The target was an NTF2 domain-containing protein from Ecdysozoa.

Target sequence, possibly a single domain of the protein: MNFNPNFEEIGNAFIQHYYSKFDVQDPAARSSGLSDLYDPMNSYMTFEGVQVKGRDSILQKFAALPFRMIQRAITKTDCQPLPDGSILVAVIGQLKVVSFSF

Starting nanobody, numbered sequentially along the chain: QVQLVESGGGLVQAGGSLRLSCAASGNILIINVIGWYRQTPGSQRELVATIPLSSDNTAGNTNYVDSVKGRFTISGDNAKNTVYLQMSSLKPEDTAVYYCNLLEYDLRRPEDYKYWGQGTQVTVSS

Backbone model:
């Protein structure tokens, strides 16, 4: 058992980094900025009930999103340390998007 | 390995201002928090302010201890791997050695690392 005593600082720093890469205008920059945050084989992402597996498929999904501008207000970030030194983070907030559409 | 070098300390009159700098060198992991702590003789180091160091140099969540809110501002310059503490309305109780700290987390191996600078003295005279 190796719980990380810095789990809140690290979890919060991860969330700040993650959304700084997600909430960009350029879809290509979004994909390149998020690449190192996903495992090539074992990362999963579910959006609107549809699950996607693997880094490349996840990044392709994010690049295809029609978001031109993202405004995010995080209400709460909750962190939980896990026995292997990893951190589980749950984030609740509000999101406003302007889509490319058309 | 990361090295942290603080600068900008000195002697200033109460009500004055100083700007501290913390320059980080080496390979910095993408998940990190950098910040300022201060210490007076006989006390433990106390948190002053923190900011994540981001490649985009966008505003991250900053944290401040209550005693400096409204007087101190932490900011980053990612192109220089440098974090600043702008101190205004300085009080004699702000007198301390100020230390830069980096906490980072390795996503590939769930481990963290902490680094400290050597400190810079801030002295506020009445």
């Amino acid at each position: 058992m190796n719980f990380n005593p810095n789990f809140e600082e690290i979890g919060n720093a991860f969330i700040q980094h993650y959304y700084s890469k997600f909430d960009v205008q350029d879809p290509a920059a979004r994909s390149s900025g998020l690449s190192d945050l996903y495992d090539p084989m074992n990362s999963y992402m579910t959006f609107e009930g549809v699950q996607v597996k693997g880094r490349d498929s996840i990044l392709q999904k994010f690049a295809a999103l029609p978001f031109r501008m993202i405004q995010r207000a995080i209400t709460k970030t909750d962190c939980q340390p896990l026995p292997d030194g990893s951190i589980l983070v749950a984030v609740i907030g509000q999101l406003k998007v302007v889509s490319f559409s058309f | 390995q990361v090295q942290l070098v603080e600068s900008g300390g000195g002697l200033v009159q109460a009500g004055g201002s100083l700007r501290l700098s913390c320059a980080a060198s080496g390979n910095i992991l993408i998940i990190n928090v950098i910040g300022w702590y201060r210490q007076t003789p006989g006390s433990q180091r106390e948190l002053v302010a923190t900011i994540p160091l981001s490649s985009d140099n966008t505003a991250g969540n900053t944290n401040y201890v209550d005693s400096v809110k409204g007087r101190f501002t932490i900011s980053g310059d990612n192109a220089k791997n440098t974090v600043y503490l702008q101190m205004s309305s300085l009080k004699p109780e702000d007198t301390a050695v100020y230390y830069c700290n980096l906490l980072e987390y390795d996503l590939r191996r769930p481990e963290d690392y902490k680094y400290w600078g050597q400190g810079t003295q801030v002295t506020v005279s009445s």

All structures and outcomes here were computed by a model, and none was measured in an assay.

The first mutant carried Ile31Val in the binder's CDR1, and the predicted loss was large. Ile31 had rested against Ala13, Phe14 and His17 on a target helix, and with valine the model could no longer place the nanobody reliably. Valine is only one carbon smaller, so this site may depend on the full reach of isoleucine. The starting sequence remained the working design.

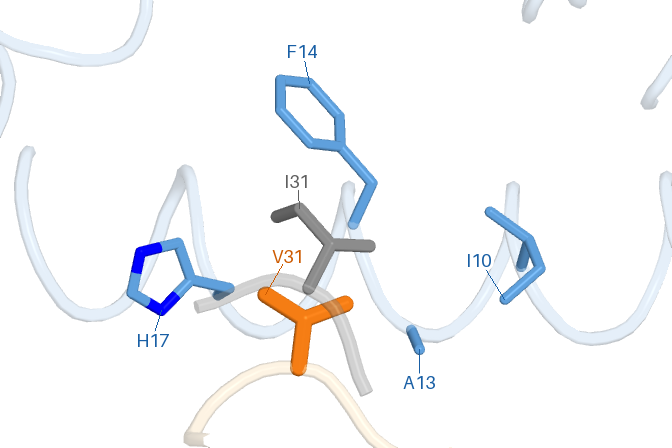
Ile31Val beside target Ile10, Ala13, Phe14 and His17, with the old side chain in gray, the new one in orange and target residues in blue. Each close-up shows one of several predicted models, with close polar atoms joined by dashes; the text goes by what most predictions agree on, which may be fewer bonds.

Combining Asn32Trp in CDR1, Ser54His in CDR2 and Tyr105Gly in CDR3 greatly reduced predicted binding and left no dependable complex. Asn32 had only grazed the target's Ala13, and Ser54 had no regular partner. Tyr105, however, had lain against target Ile10 and Ile87 and formed a hydrogen bond to the backbone of Gly85. Losing its ring was a plausible cause, though the replacements were not separated here.

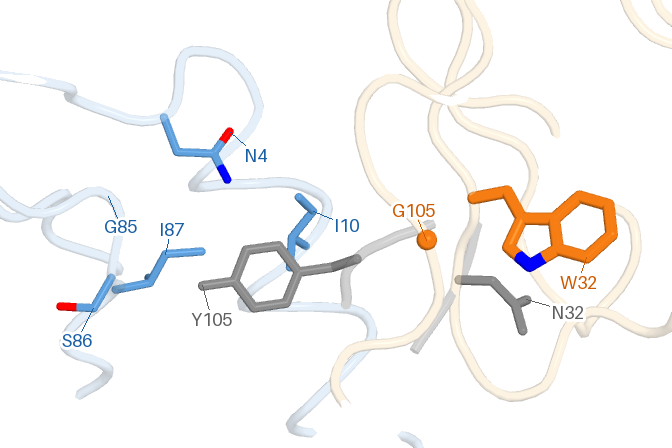
Tyr105Gly and Asn32Trp, with target Asn4, Ile10, Gly85, Ser86 and Ile87.

With Asp56Glu in CDR2, predicted binding was essentially unchanged. Glutamate kept the salt bridge that aspartate had made with the target's Lys21, the flexible lysine presumably accommodating the longer acid. The replacement was not kept.

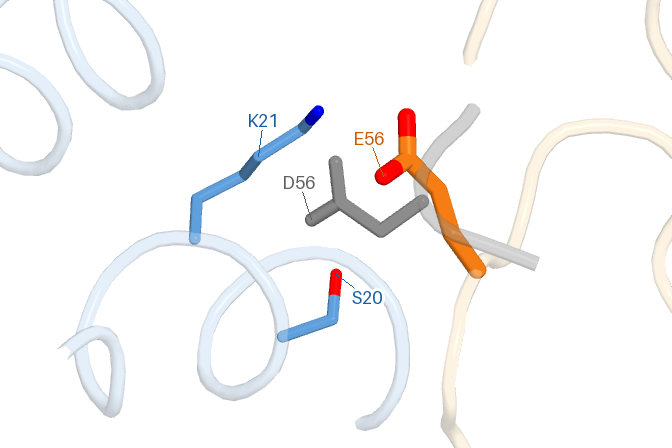
Asp56Glu near target Ser20 and Lys21.

The next mutant joined Ile30Phe in CDR1 to Ser54Arg and Tyr105Phe, and its predicted affinity fell sharply. No binding mode could be assigned with confidence. Ile30 had been at the fringe of target His17, Asp36 and Leu37, while Ser54 had made no consistent contact. Phenylalanine at 105 retained a ring but lacked the hydroxyl that probably bonded to target Gly85. That may have mattered, as may the added bulk at the other positions.

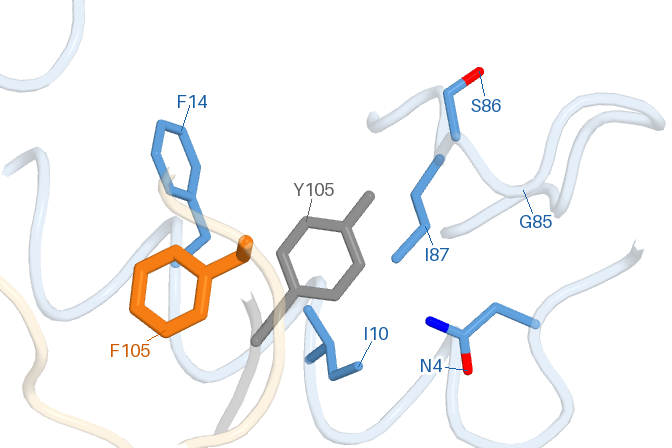
Tyr105Phe among target Asn4, Ile10, Phe14, Gly85, Ser86 and Ile87.

Tyr105Asn alone had a strongly negative predicted effect, and the model lost track of where the binder sat. Asparagine can form hydrogen bonds, but it is short and polar. It probably could neither cover the target's Ile10 and Ile87 nor reach Gly85 as tyrosine had.

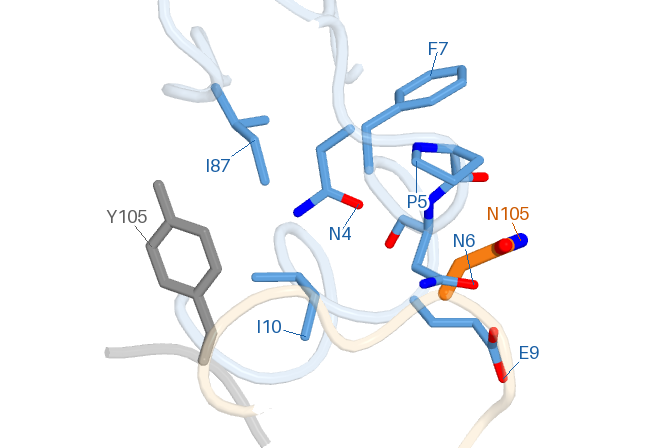
Tyr105Asn laid onto the working design's pose, with target Asn4, Pro5, Asn6, Phe7, Glu9, Ile10 and Ile87.

Tyr105Gly, now on its own, also made the nanobody far less likely to bind, by the model, and yielded no trustworthy structure. Glycine removed the side chain that had spanned target Ile10, Ile87 and Gly85, and may have loosened CDR3 as well. This replacement was therefore enough to account for the earlier loss in combination, although that did not prove its companions harmless.

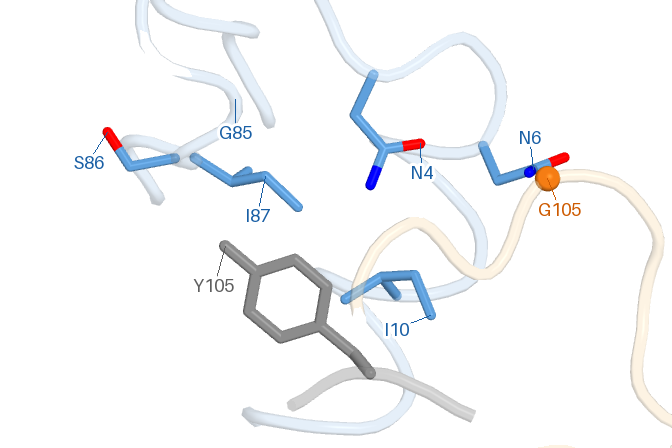
Tyr105Gly overlaid on the working design's pose, with target Asn4, Asn6, Ile10, Gly85, Ser86 and Ile87.

Ile30Lys left predicted affinity about where it was. Where isoleucine had only skimmed the target, lysine lay along His17 and formed a salt bridge with Asp36. Elsewhere, the binder's Tyr105 lost contact with target Ile87, and its Pro110 with Gly85. The new CDR1 contacts may have been offset by poorer seating of CDR3, and the working design kept Ile30.

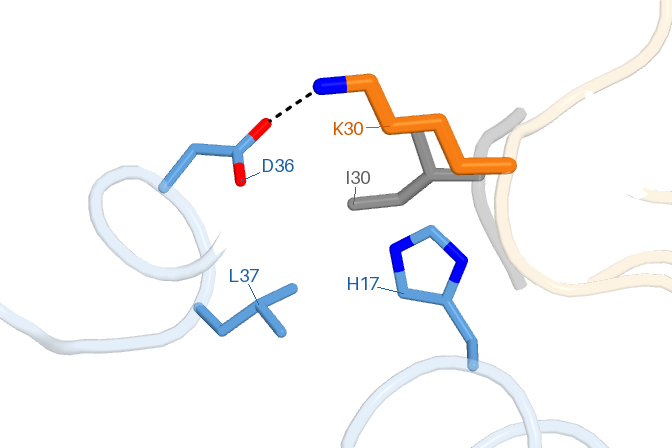
Ile30Lys with target His17, Asp36 and Leu37.

A large predicted loss followed from Ile31Ala and Asn32Tyr in CDR1 together with Pro52Ile in CDR2. The position of the binder became uncertain. Asn32 and Pro52 had merely brushed target Ala13 and Gln16, respectively, whereas alanine removed most of the side chain that had covered Ala13, Phe14 and His17. This agreed with the valine result at 31, though the other replacements could also have disturbed their loops.

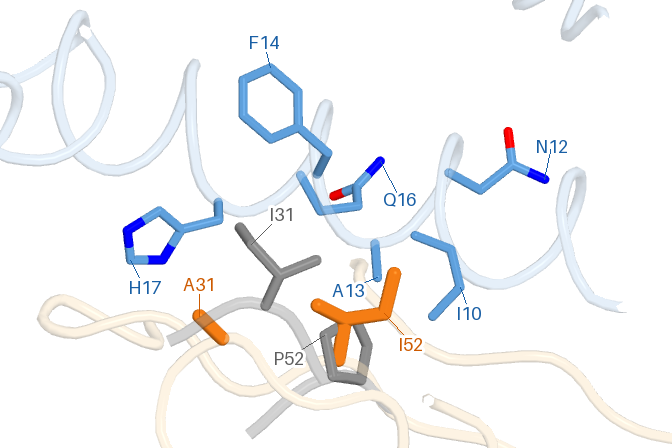
Ile31Ala and Pro52Ile laid onto the working design's pose, with target Ile10, Asn12, Ala13, Phe14, Gln16 and His17.

Pro110Asp in CDR3 reduced predicted binding. Proline had sat against Gly85 and Ser86 on a target strand, but aspartate kept only a faint contact with Gly85, and the binder's Tyr105 came away from target Ile87. The rigid proline probably both supplied a contact surface and held the loop in shape. An acid may also have been unwelcome near the target's Asp84.

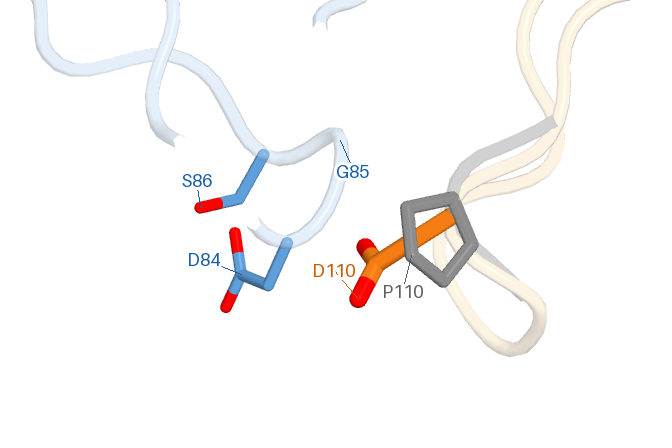
Pro110Asp beside target Asp84, Gly85 and Ser86.

For the mutant with Ile30Thr, Thr58Ser in CDR2 and Tyr105Ser, the predicted effect was strongly negative, with no credible docking. Ile30 had been peripheral, and Thr58 had only just reached the target's Ser20. Serine at 105 was the likeliest cause, since it offers a hydroxyl without the ring that had covered target Ile10 and Ile87, but it was not tested alone.

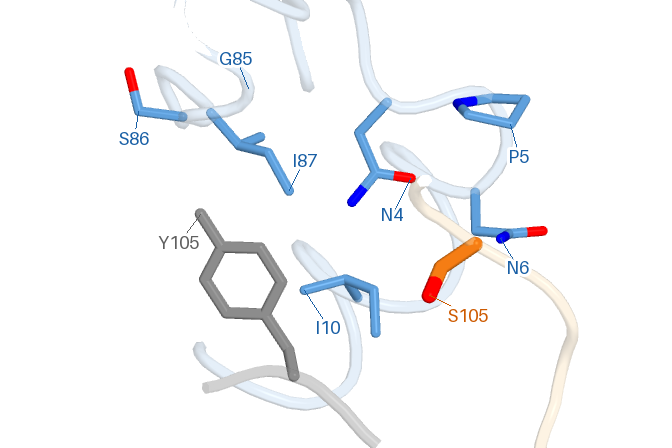
Tyr105Ser superimposed on the working design's pose, with target Asn4, Pro5, Asn6, Ile10, Gly85, Ser86 and Ile87.

Asn32Asp and Val33Ala in CDR1, along with Leu103Ser in CDR3, sent predicted affinity steeply down, and the model settled on no clear arrangement. Leu103 had nestled against target Asn6, Glu9 and Ile10, a surface that serine is probably too small to cover. Asn32 had lightly met target Ala13, and Val33 both Glu9 and Ala13. Adding an acid near that glutamate could have contributed too.

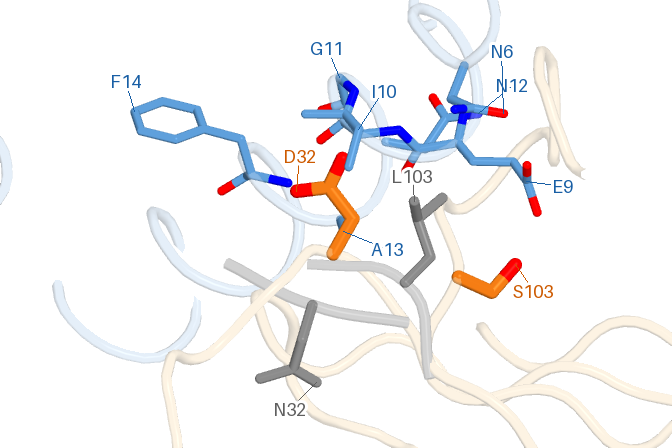
Leu103Ser and Asn32Asp laid onto the working design's pose, with target Asn6, Glu9, Ile10, Gly11, Asn12, Ala13 and Phe14.

Lys114Arg in CDR3 gave a predicted gain. Lysine had hardly reached the target's Asn6, while arginine formed a hydrogen bond with it, probably helped by the longer reach and multiple donors of its guanidinium group. The salt bridge from binder Asp56 to target Lys21 disappeared, which suggested that it was dispensable. This mutant became the working design.

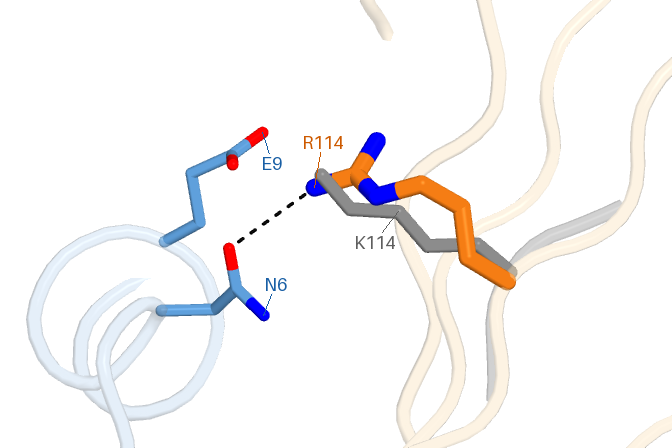
Lys114Arg with target Asn6 and Glu9.

On that background, Leu53Ser in CDR2 with Arg108Trp and Asp112Ser in CDR3 improved predicted binding. Position 53 had no lasting contact before or after. Arg108 had likewise had none, but tryptophan settled against target Leu37, Tyr38 and Asp39, extending the interface with a broad aromatic face. Ser112 preserved the hydrogen bonds that aspartate had made to target Asn4 and Asn6 and added contact with Ile10, where a small neutral residue may fit more comfortably. Either CDR3 replacement could have driven the gain, and all three passed into the working design.

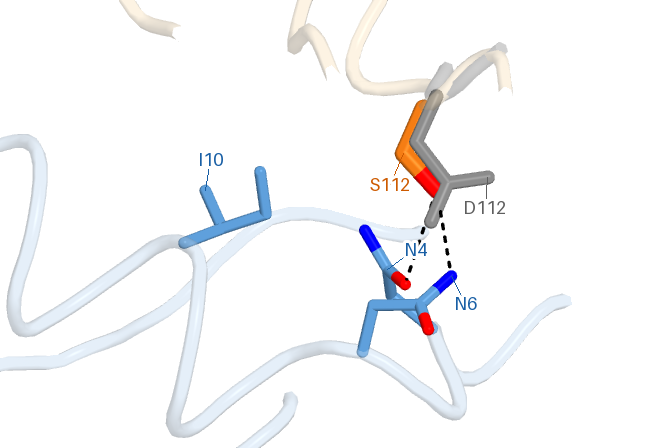
Asp112Ser with target Asn4, Asn6 and Ile10.

Val33Asp, Ser55Arg in CDR2 and Tyr105Ser together made the new working design much less likely to bind, by the model. No well-defined complex emerged. Ser55 had made no stable contact, and aspartate at 33 put a negative charge where valine had bordered target Glu9 and Ala13. Serine again removed the tyrosine that met target Ile10, Ile87 and Gly85, which by itself could plausibly explain the result.

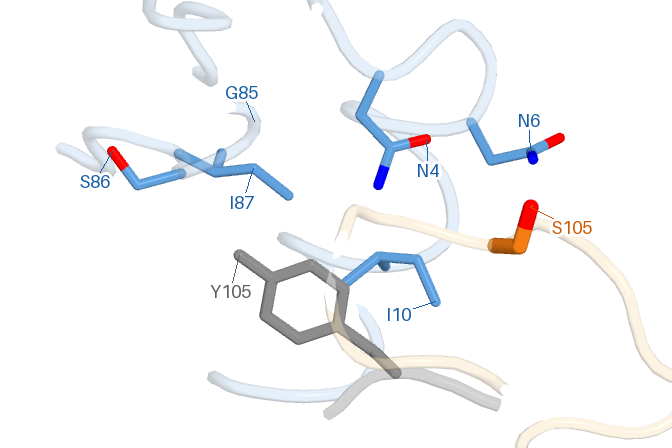
Tyr105Ser overlaid on the working design's pose, with target Asn4, Asn6, Ile10, Gly85, Ser86 and Ile87.

Ile30Phe combined with Leu103Asp and Leu107Arg in CDR3 produced a large predicted loss and no reliable placement. Leu103 had covered target Asn6, Glu9 and Ile10, and Leu107 had lain against Phe14 and Leu37. Both replacements brought charge to hydrophobic contacts, and Asp103 may also have been repelled by target Glu9. The part played by phenylalanine, at the margin near target His17, Asp36 and Leu37, could not be separated.

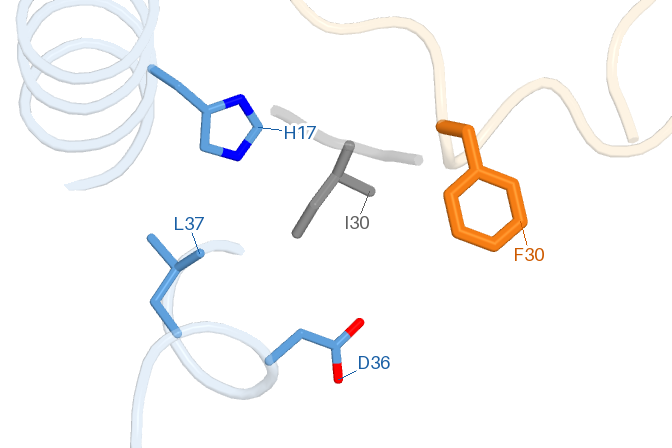
Ile30Phe laid onto the working design's pose, with target His17, Asp36 and Leu37.

Predicted binding was greatly reduced by Leu103Val, Trp108Arg and Ser112Asp, the latter two restoring starting residues. The shorter Val103 only grazed target Asn6 and Ile10 and no longer met Glu9. Arg108 gave up tryptophan's contacts with target Leu37, Tyr38 and Asp39, while Asp112 kept its hydrogen bond to Asn6 but lost Asn4 and Ile10. The binder's Tyr105 also parted from target Ile87. Contacts thinned across CDR3, so no single replacement could be blamed.

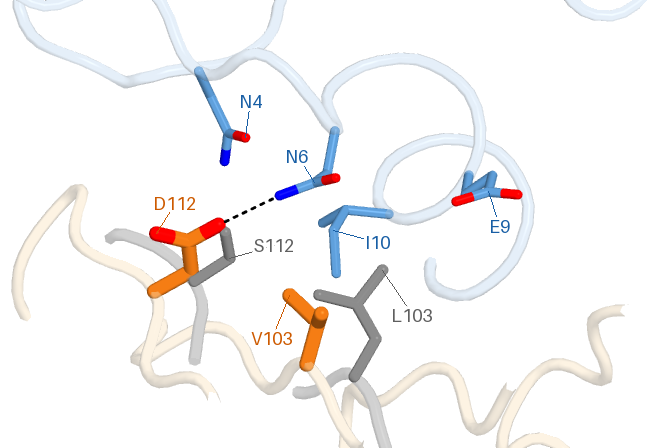
Ser112Asp and Leu103Val with target Asn4, Asn6, Glu9 and Ile10.

With Ile31Arg, Ser54Lys and Leu103Gln, predicted affinity fell a long way, and the model offered no convincing complex. Ile31 had been lying against target Phe14 and His17, with Ser54 at the edge of His17 and Leu103 on Asn6, Glu9 and Ile10. Arginine and glutamine were long enough to reach those surfaces, but their charged or polar ends were probably poor substitutes for branched hydrocarbon.

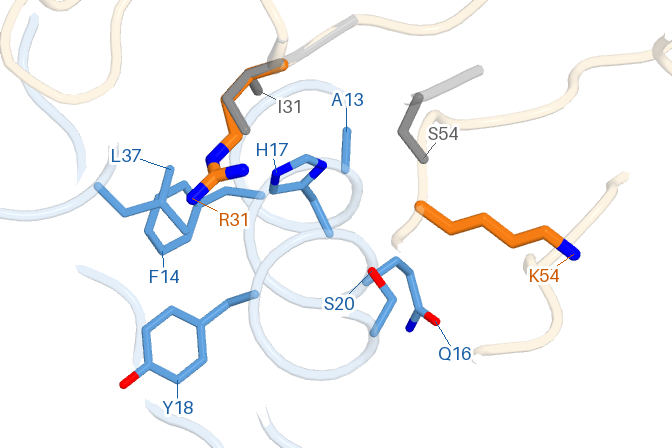
Ile31Arg and Ser54Lys superimposed on the working design's pose, with target Ala13, Phe14, Gln16, His17, Tyr18, Ser20 and Leu37.

Leu107Ile made no appreciable difference to predicted binding. Isoleucine met target Phe14 and Leu37 as leucine had, although the binder's Ser112 lost its contact with target Ile10. The site appeared to accept either branching pattern in a hydrophobic side chain of this size, and Leu107 stayed.

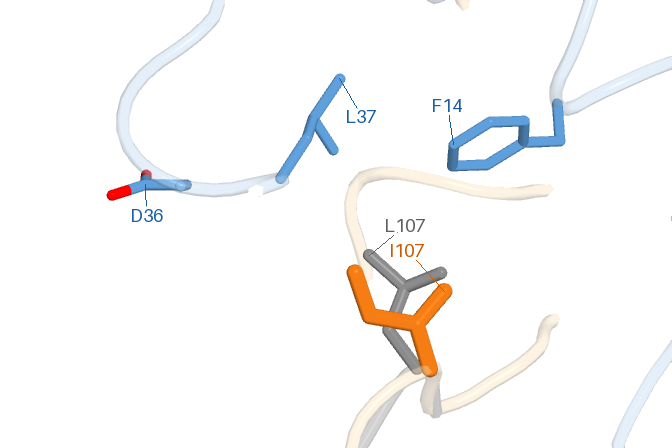
Leu107Ile with target Phe14, Asp36 and Leu37.

Tyr105Trp had a negative predicted effect, though a milder one than asparagine or glycine had shown on the starting design. Tryptophan still covered target Ile10 and Ile87 and also reached Ser86. However, the hydrogen bond to the Gly85 backbone was gone, and the binder's Ser112 again left target Ile10. An aromatic ring seemed to supply part of what this site needed, with tyrosine's shape and hydroxyl supplying the rest. The working design kept Tyr105.

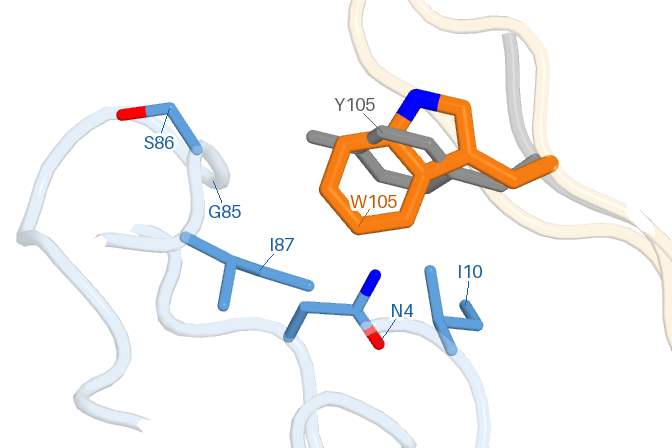
Tyr105Trp among target Asn4, Ile10, Gly85, Ser86 and Ile87.

The best design overall carried Leu53Ser, Arg108Trp, Asp112Ser and Lys114Arg. It was far more likely to bind than the starting nanobody, by the model, although confidence in its interface was only moderate.

Final sequence: QVQLVESGGGLVQAGGSLRLSCAASGNILIINVIGWYRQTPGSQRELVATIPSSSDNTAGNTNYVDSVKGRFTISGDNAKNTVYLQMSSLKPEDTAVYYCNLLEYDLWRPESYRYWGQGTQVTVSS

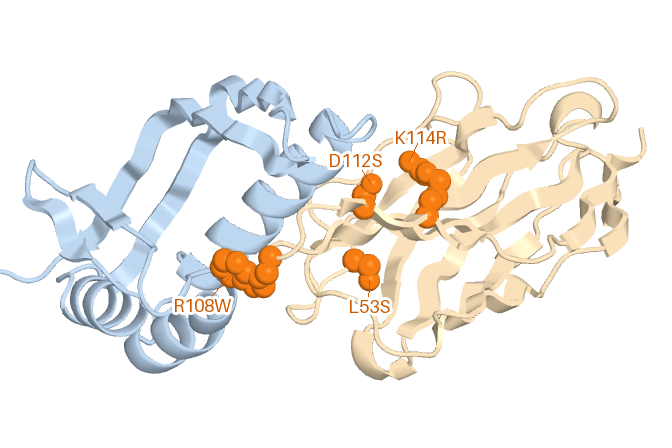
The whole final complex, with the target in pale blue, the binder in pale orange and the side chains that differ from the start as orange spheres.

Taken together, the predictions favored a binder whose CDR3 covered the hydrophobic surface formed by target Ile10, Phe14, Leu37 and Ile87, with hydrogen bonds around its rim. The clearest preferences, each supported by single replacements, were for tyrosine at 105, covering target Ile10 and Ile87 and bonding to the Gly85 backbone; isoleucine at 31 in CDR1, against Phe14 and His17; and proline at 110, against Gly85 and Ser86. Leucine or isoleucine suited 107, over target Phe14 and Leu37. Leucine also appeared to suit 103, beside target Asn6, Glu9 and Ile10, though it was only ever replaced in combination.

At the rim, the model preferred arginine at 114, which in the final complex bonded to target Asn6 and also formed a salt bridge with Glu9. Tryptophan at 108, against target Leu37, Tyr38 and Asp39, and serine at 112, bonding to Asn4 and Asn6, were favored as part of a group. The framework's Asn61 also met target Gln16 but was never varied. Salt bridges from binder positions 30 and 56 showed little predicted value. The changes to avoid, by these predictions, were smaller, polar or charged residues at 31, 103 and 105, a charge at 107 or 110, and extra bulk at 105 that cost the hydrogen bond to the target's backbone.